The target was the Bacteroidales UPF0102 protein HMPREF6485_0115.

Target sequence: MAEHNELGKWGEELAAKYLEQKGYVIRDRDWRQGKLDLDIVAVADDGETVVFVEVKARKTNAFGQPEQAVDAKKIKRLARAADSYVKSLGVSAPLRFDIVSIIGDQKEAQTIEHIVDAFNPMVIV

Starting minibinder sequence: SRLEEYLEELRRIAEEVERRGFTDENFDRVIRVLKRIRADPELKREFGEYVKNRSEVKRRMRRRGDAILWYVLQMALLLILRGYQ

Here is the predicted structure of the unmutated complex.
């Protein structure tokens, strides 16, 4: 419980710094409304696109197969959270969903992967 | 055309999402439409081309209605990709 929360918080802090170094502007971190939450909300380096960033932090994939980090219920909650965010804050900009995947321990990041437009139908279809 | 019929259904769902937000019900409706599209290889191909073209246009457009439709499609495909049943 506490160790999981510390890894997640470390990952979000690292992801935020990573995105800022790429020219993104962080709008919100750990945004919450009831049970809805968003890890990072940023403006992309085009100065216009609002990006919802899901952060995945893990020490390693020590057991053979990568674990799916997001299940269907979490995906529905992400969509509701993003919709609530845009309506509450009056966002009319283009929207995008990214994943930042971090593998490493809290003292040293081994790998940072930024998956831009991770939920683009063209990538999946 | 068959694709146009499914796109119109998706637009109606996007309008509901705009008014009421995402609900389990409107997500399930989108999932059903996308599963039907995926099950037909020709329709899947046509839909893929439509989505590709709309994505490029959408990056240059600021219309709220188009953005909401695109957003709904992104979320529904995430649910399908992750095995939502």
């Amino acid at each position: 419980m506490a160790e999981h929360n510390e890894l997640g918080k470390w990952g979000e802090e690292l992801a935020a710094k990573y995105l800022e170094q790429k020219g993104y502007v962080i709008r919100d971190r750990d945004w919450r409304q009831g049970k809805l939450d968003l890890d990072i909300v940023a403006v992309a380096d085009d100065g216009e696109t609002v990006v919802f960033v899901e952060v995945k932090a893990r020490k390693t994939n020590a057991f053979g197969q990568p674990e799916q980090a997001v299940d269907a219920k979490k995906i529905k909650r992400l969509a509701r959270a993003a919709d609530s965010y845009v309506k509450s804050l009056g966002v009319s900009a283009p929207l995008r969903f990214d994943i930042v995947s971090i593998i490493g321990d809290q003292k040293e990041a081994q790998t940072i992967e930024h998956i831009v437009d991770a939920f683009n139908p063209m990538v999946i279809v | 055309s068959r694709l146009e019929e499914y796109l119109e259904e998706l637009r109606r769902i996007a309008e509901e999402v705009e008014r009421r937000g995402f609900t389990d019900e409107n997500f399930d409706r989108v999932i059903r439409v996308l599963k039907r599209i995926r099950a037909d290889p020709e329709l899947k191909r046509e839909f893929g081309e439509y989505v590709k073209n709309r994505s490029e246009v959408k990056r240059r457009m600021r219309r709220r209605g188009d953005a909401i439709l695109w957003y709904v499609l992104q979320m529904a495909l995430l649910l399908i990709l992750r095995g939502y049943q």

All structures and binding outcomes here were predicted from computer models of the interface, not measured.

## Candidate 1: Y71K+Q74N

As for Y71K+Q74N, the binder ended up with worse predicted binding. In the binder's fifth helix, Y71 had rested against target A82, L95 and F97 and hydrogen-bonded to the backbone of A79 and D83. Binder Q74 had bonded to target D117 and touched F119. The variant could not be placed reliably. Putting a charge among hydrophobic residues was plausibly costly, but the swaps were not tested apart.

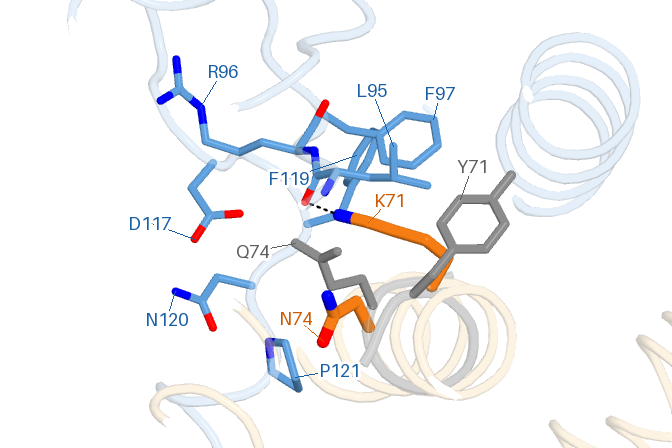
Y71K+Q74N near target L95, F97, D117 and F119, with old side chains gray, new ones orange and target residues blue. In every panel, a dashed line is a polar contact in that particular model; only those that persist from model to model count as bonds in the text.

## Candidate 2: F27L+Y84S

With F27L+Y84S, predicted binding weakened. Binder F27, in the second helix, had leaned on target K76, and binder Y84, in the terminal loop, on target A72. Both swaps replaced a ring with a smaller side chain, which may have thinned the packing, though the modelled complex was too uncertain to show it.

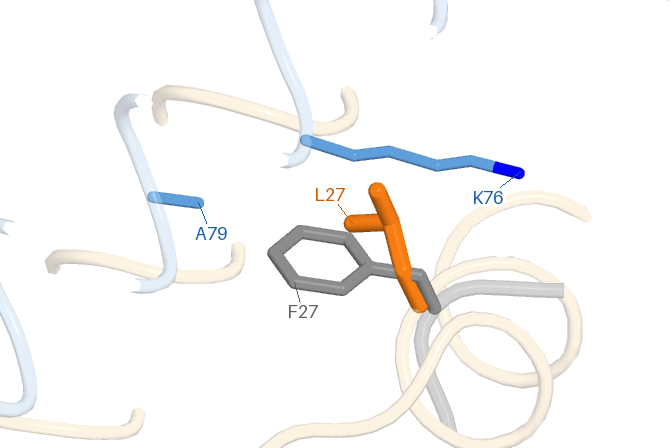
F27L beside target K76 and A79.

## Candidate 3: D24E

Predicted binding to the target under D24E was preserved. D24, in the binder's second helix, had formed a salt bridge with target R80. The longer glutamate kept that bridge and also reached target K76. Binder D28 already paired with that lysine, which may explain why a second partner added little. The swap was not kept.

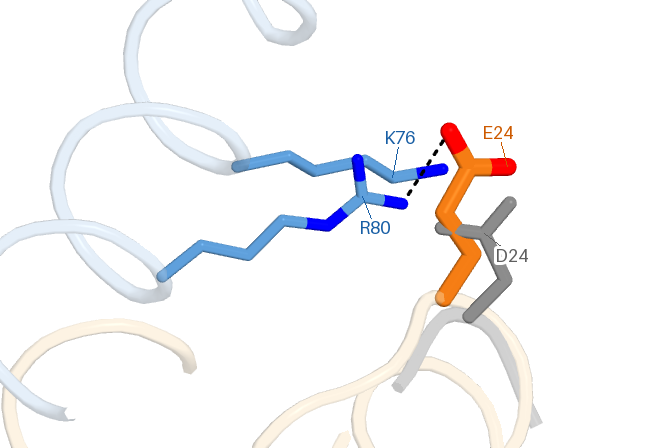
D24E with target K76 and R80.

## Candidate 4: S55M+Y84E

It seemed that S55M+Y84E, when placed in the current lead, was inconsequential for predicted binding. Binder S55, in the fourth helix, had made no lasting contact, while binder Y84 had touched target A72. The tie hinted that this tyrosine was dispensable, although the variant's position on the target was uncertain. Neither swap was carried forward.

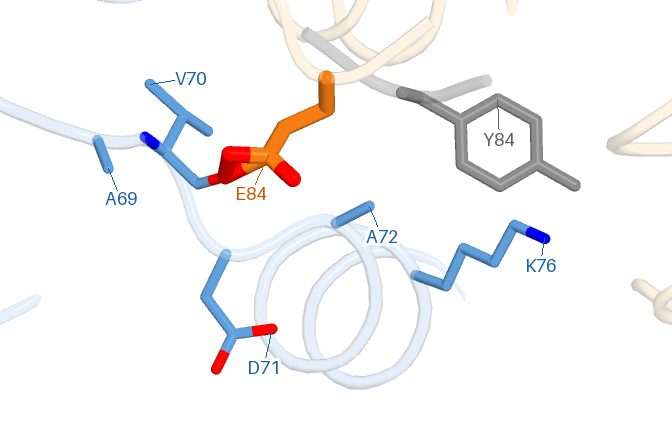
Y84E near target D71, A72 and K76.

## Candidate 5: E18W+F22H

As a variant of the current lead, E18W+F22H was predicted to be a weaker binder. Binder E18, in the first helix, had only grazed target K87, whereas binder F22, in the following loop, had covered target A79, R80 and D83. The more polar histidine may have suited that patch poorly, or the bulky tryptophan may have crowded its edge. No dependable structure distinguished these explanations.

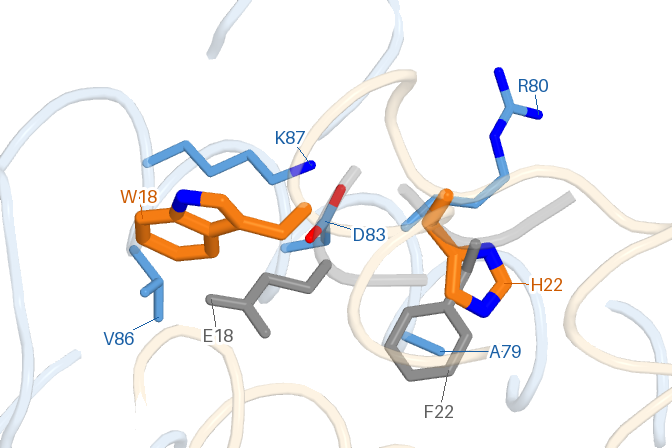
E18W+F22H alongside target A79, R80, D83 and K87.

## Candidate 6: D24Y

As for D24Y, the binder was predicted to bind worse. Its new contacts could not be established, but a neutral tyrosine could not replace the salt bridge to target R80. Since glutamate had been tolerated here, negative charge probably mattered more at binder position 24 than exact length.

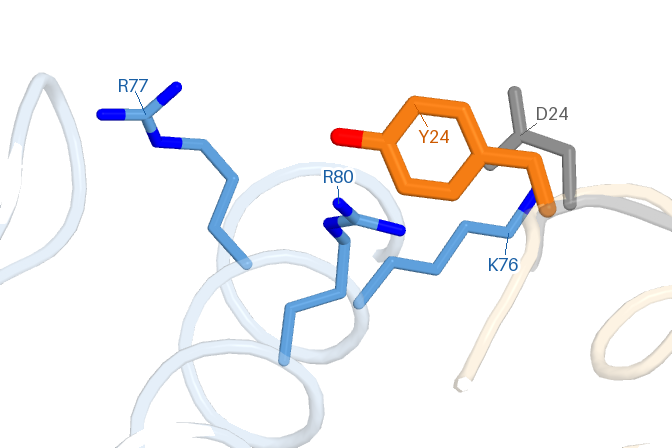
D24Y near target K76, R77 and R80.

## Candidate 7: L81Y+Y84D

With L81Y+Y84D, computed binding held steady. Binder L81, late in the fifth helix, had lain against target I124, and binder Y84 against target A72. Once again a design with an acid at position 84 tied, suggesting a tolerant end of the binder, and once again its placement was doubtful. The current lead stayed unchanged.

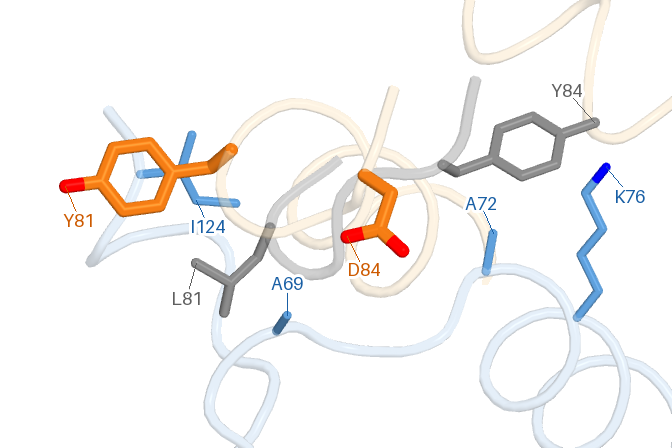
L81Y+Y84D with target A69, A72, K76 and I124.

## Candidate 8: E18L+Y84F

Modelled binding to the target under E18L+Y84F was impaired. The binder lost an acid near target K87 and a hydroxyl from the ring beside target A72, and no trustworthy complex emerged. Both candidates that made binder E18 hydrophobic fared worse, so its charge may have helped, but each carried another swap that could have been responsible.

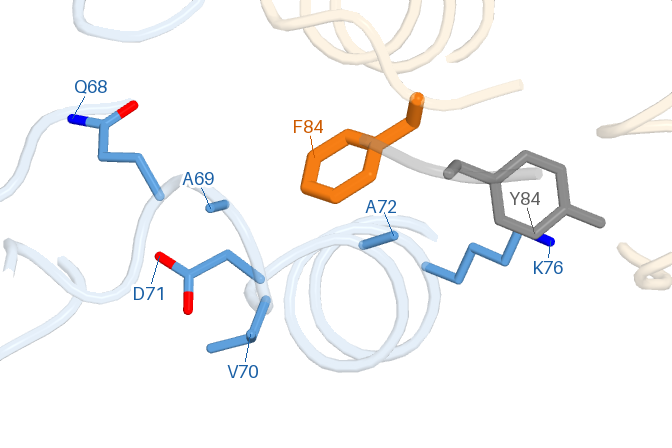
Y84F near target A69, D71, A72 and K76.

## Candidate 9: F22D+V51L

In the current lead, F22D+V51L seemed unfavorable to predicted binding. Binder V51, in the third helix, had contacted target P121 and M122. At binder position 22, aspartate removed a nonpolar surface from target A79 and could have repelled target D83. This remained a guess, because the swaps came together and the variant's orientation was unresolved.

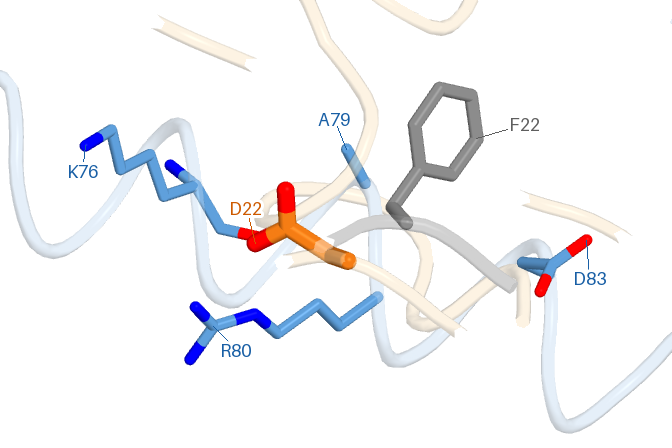
F22D, with the variant laid onto the earlier design's pose, near target K76, A79, R80 and D83.

## Candidate 10: F22L

As a variant of the current lead, F22L was predicted to be a stronger binder. Leucine kept the ring's contacts with target A79, R80 and D83 and added a backbone hydrogen bond to D83. A smaller but still hydrophobic residue may have let the loop settle more comfortably on the target helix.

Elsewhere, binder I68 met target L95, binder V51 left target P121, and binder Q74 moved from target D117 and F119 to P121. This design became the current lead.

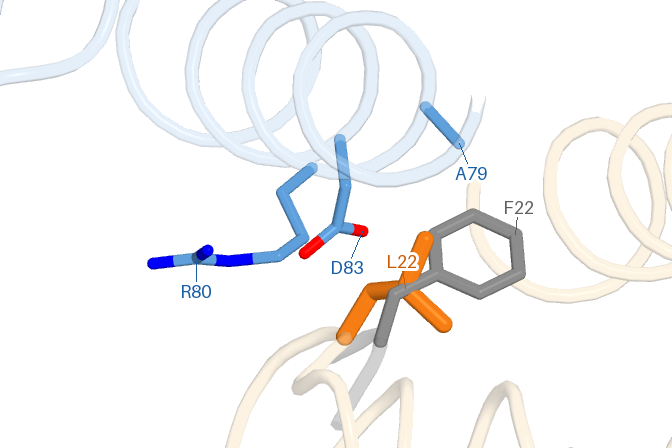
F22L beside target A79, R80 and D83.

## Candidate 11: K58R+A67Q

As for K58R+A67Q, the binder ended up with far better predicted binding. Binder position 58, in the fourth helix, had no persistent target contact before or after. In the fifth helix, A67 had sat against target L95, while the new glutamine brushed target S92, A93, P94 and L95. Binder I68 let go of L95, and binder Y71 regained the hydrogen bonds to the backbone of target A79 and D83 seen in the starting design.

Such light new contacts hardly explained so large a gain, so better seating of Y71 may have contributed. Neither swap could be credited alone, and both joined F22L in the current lead.

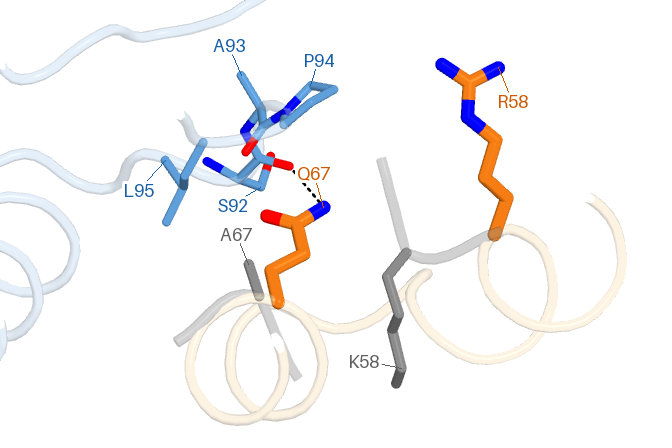
K58R+A67Q with target S92, A93, P94 and L95.

## Candidate 12: S55A

With S55A, predicted binding weakened sharply. Neither side chain at this fourth-helix position held a contact with the target, yet binder Y71 lost its packing against target A79 and its bonds to the backbone of A79 and D83. The effect was presumably indirect, through the binder's own shape. Methionine had been tolerated here alongside Y84E in the starting design, so any need for serine may have depended on context.

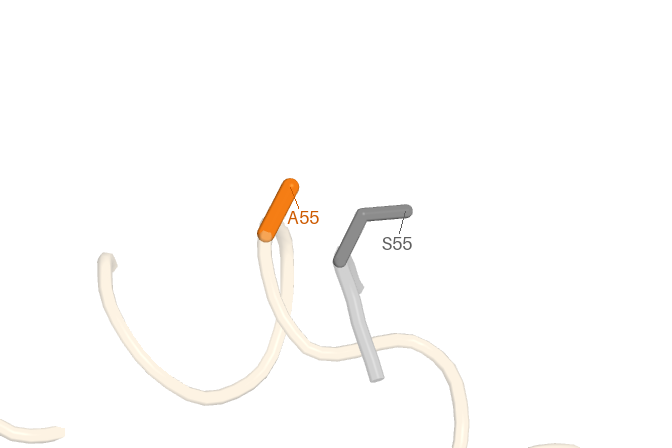
S55A, with no target residue close enough to draw.

## Candidate 13: Q74L

Computed binding to the target under Q74L was greatly impaired. In the current lead, binder Q74 touched and hydrogen-bonded to target N120. Leucine, whose side chain cannot make that bond, lay against target P121 instead. Binder I68 shifted from target V86 to A82 and L95, and binder Y71 left target A79 while gaining R96. The polar contact may therefore have helped hold the fifth helix in position.

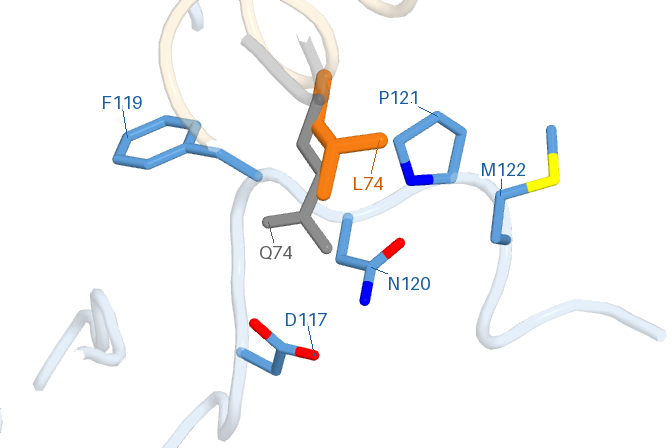
Q74L near target D117, F119, N120 and P121.

## Candidate 14: L73M

It seemed that L73M, when placed in the current lead, was unfavorable to modelled binding. Binder position 73 lay in the fifth helix but had no stable target contact with either side chain. Even so, binder Y71 lost its bonds to the target backbone, and binder R64 came close to the like charge of target K87. The more flexible methionine may have altered the packing that supported this helix.

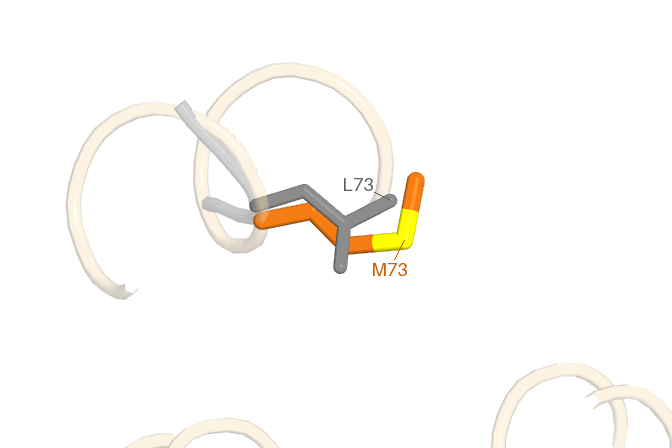
L73M, with no target residue within drawing range.

## Candidate 15: Q74L+L78Y

As a variant of the current lead, Q74L+L78Y was expected to be a weaker binder. Binder position 74 again traded target N120 for P121. A turn along the helix, L78 had contacted target F119 and P121, whereas tyrosine reached target I75, F119 and I124. Binder Y71 exchanged its backbone bonds for a hydrogen bond to target D117. The setback was milder than with Q74L alone, so the larger ring may have partly compensated.

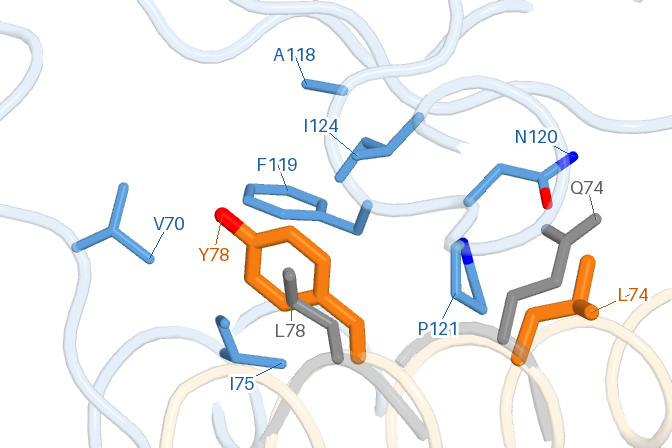
Q74L+L78Y among target I75, F119, N120, P121 and I124.

## Candidate 16: L77F+L78E

As for L77F+L78E, the binder was predicted to bind far worse. Both binder leucines had rested on target P121, and L78 also on F119. Afterwards, the phenylalanine only skimmed P121 and the glutamate scarcely reached F119, while binder Y71 lost its backbone bonds. A charge probably suited this nonpolar patch badly, although a poorly fitting ring could have shared the blame.

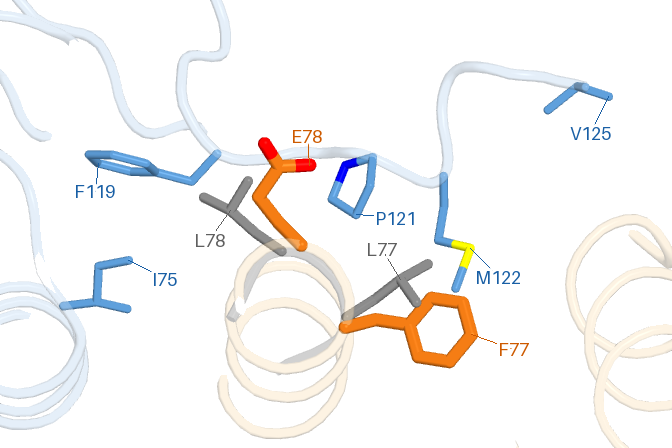
L77F+L78E near target I75, F119, P121 and M122.

## Candidate 17: K52R

With K52R, modelled binding weakened. Binder K52, in the third helix, had touched target M122 in the starting design but had no regular partner in the current lead, and arginine found none either. The charge was conserved, and the contacts did not explain the loss.

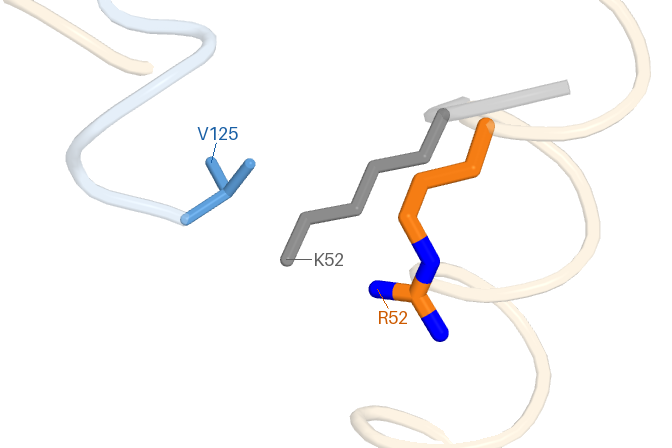
K52R with target V125.

## Candidate 18: N53D

Predicted binding to the target under N53D was severely impaired. Binder position 53, in the loop between the third and fourth helices, made no consistent target contact in either form. Binder Q67 gained a bond to the backbone of target A93, binder I68 met target L95, and binder Y71 switched its backbone bonds from target A79 and D83 to L95. The added charge may have disturbed the loop and shifted the helices beyond it.

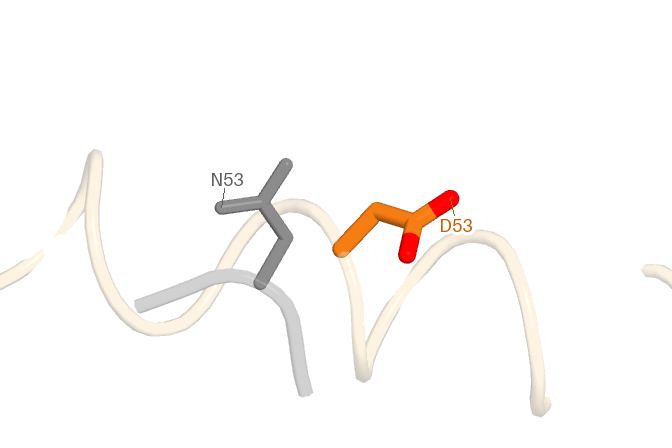
N53D, with no target residue near enough to be shown.

## What the target wanted

The best design overall carried F22L+K58R+A67Q. It was predicted to bind far better than the start, and its interface was modelled with confidence.

Final sequence: SRLEEYLEELRRIAEEVERRGLTDENFDRVIRVLKRIRADPELKREFGEYVKNRSEVRRRMRRRGDQILWYVLQMALLLILRGYQ

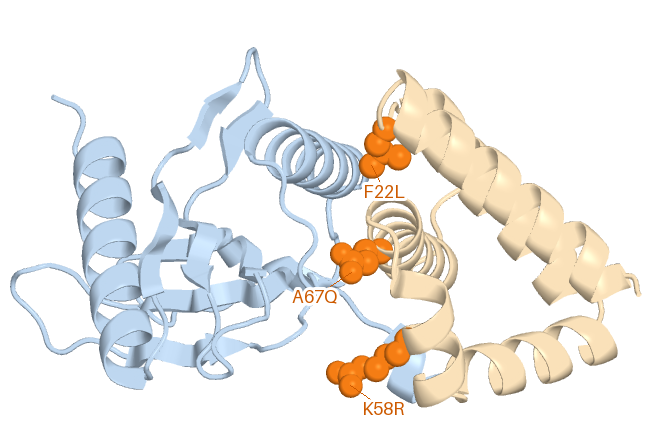
The whole final complex, with the target pale blue, the binder pale orange and the side chains of F22L+K58R+A67Q as orange spheres.

The predictions favored a largely hydrophobic face on the binder's fifth helix. Binder M75 met target I75, A79, F97 and F119, and binder leucines 77 to 79 together covered target A72, I75, F119 and P121. Polar groups appeared to position that face: binder Q74 bonded to target N120, while binder Y71 set its ring against target L95 and F97 and bonded to the backbone of A79 and D83. Most setbacks from the best design came with a disturbance of Y71.

Along the target helix running through K76 and K87, the models preferred leucine to phenylalanine at binder position 22, and an acid at position 24 to pair with target R80. Binder F27 and D28 supplied packing and a salt bridge at target K76, though neither was tested alone. Binder R58 and Q67 were favored as a pair, while positions 81 and 84 seemed more forgiving, on less certain evidence.

The predictions argued against a hydrophobic replacement for binder Q74, against losing the acid at 24 and, from paired swaps only, against charges at 22, 71 and 78. They also favored leaving binder K52, N53, S55 and L73 alone, since even conservative swaps at these sites off the interface weakened predicted binding.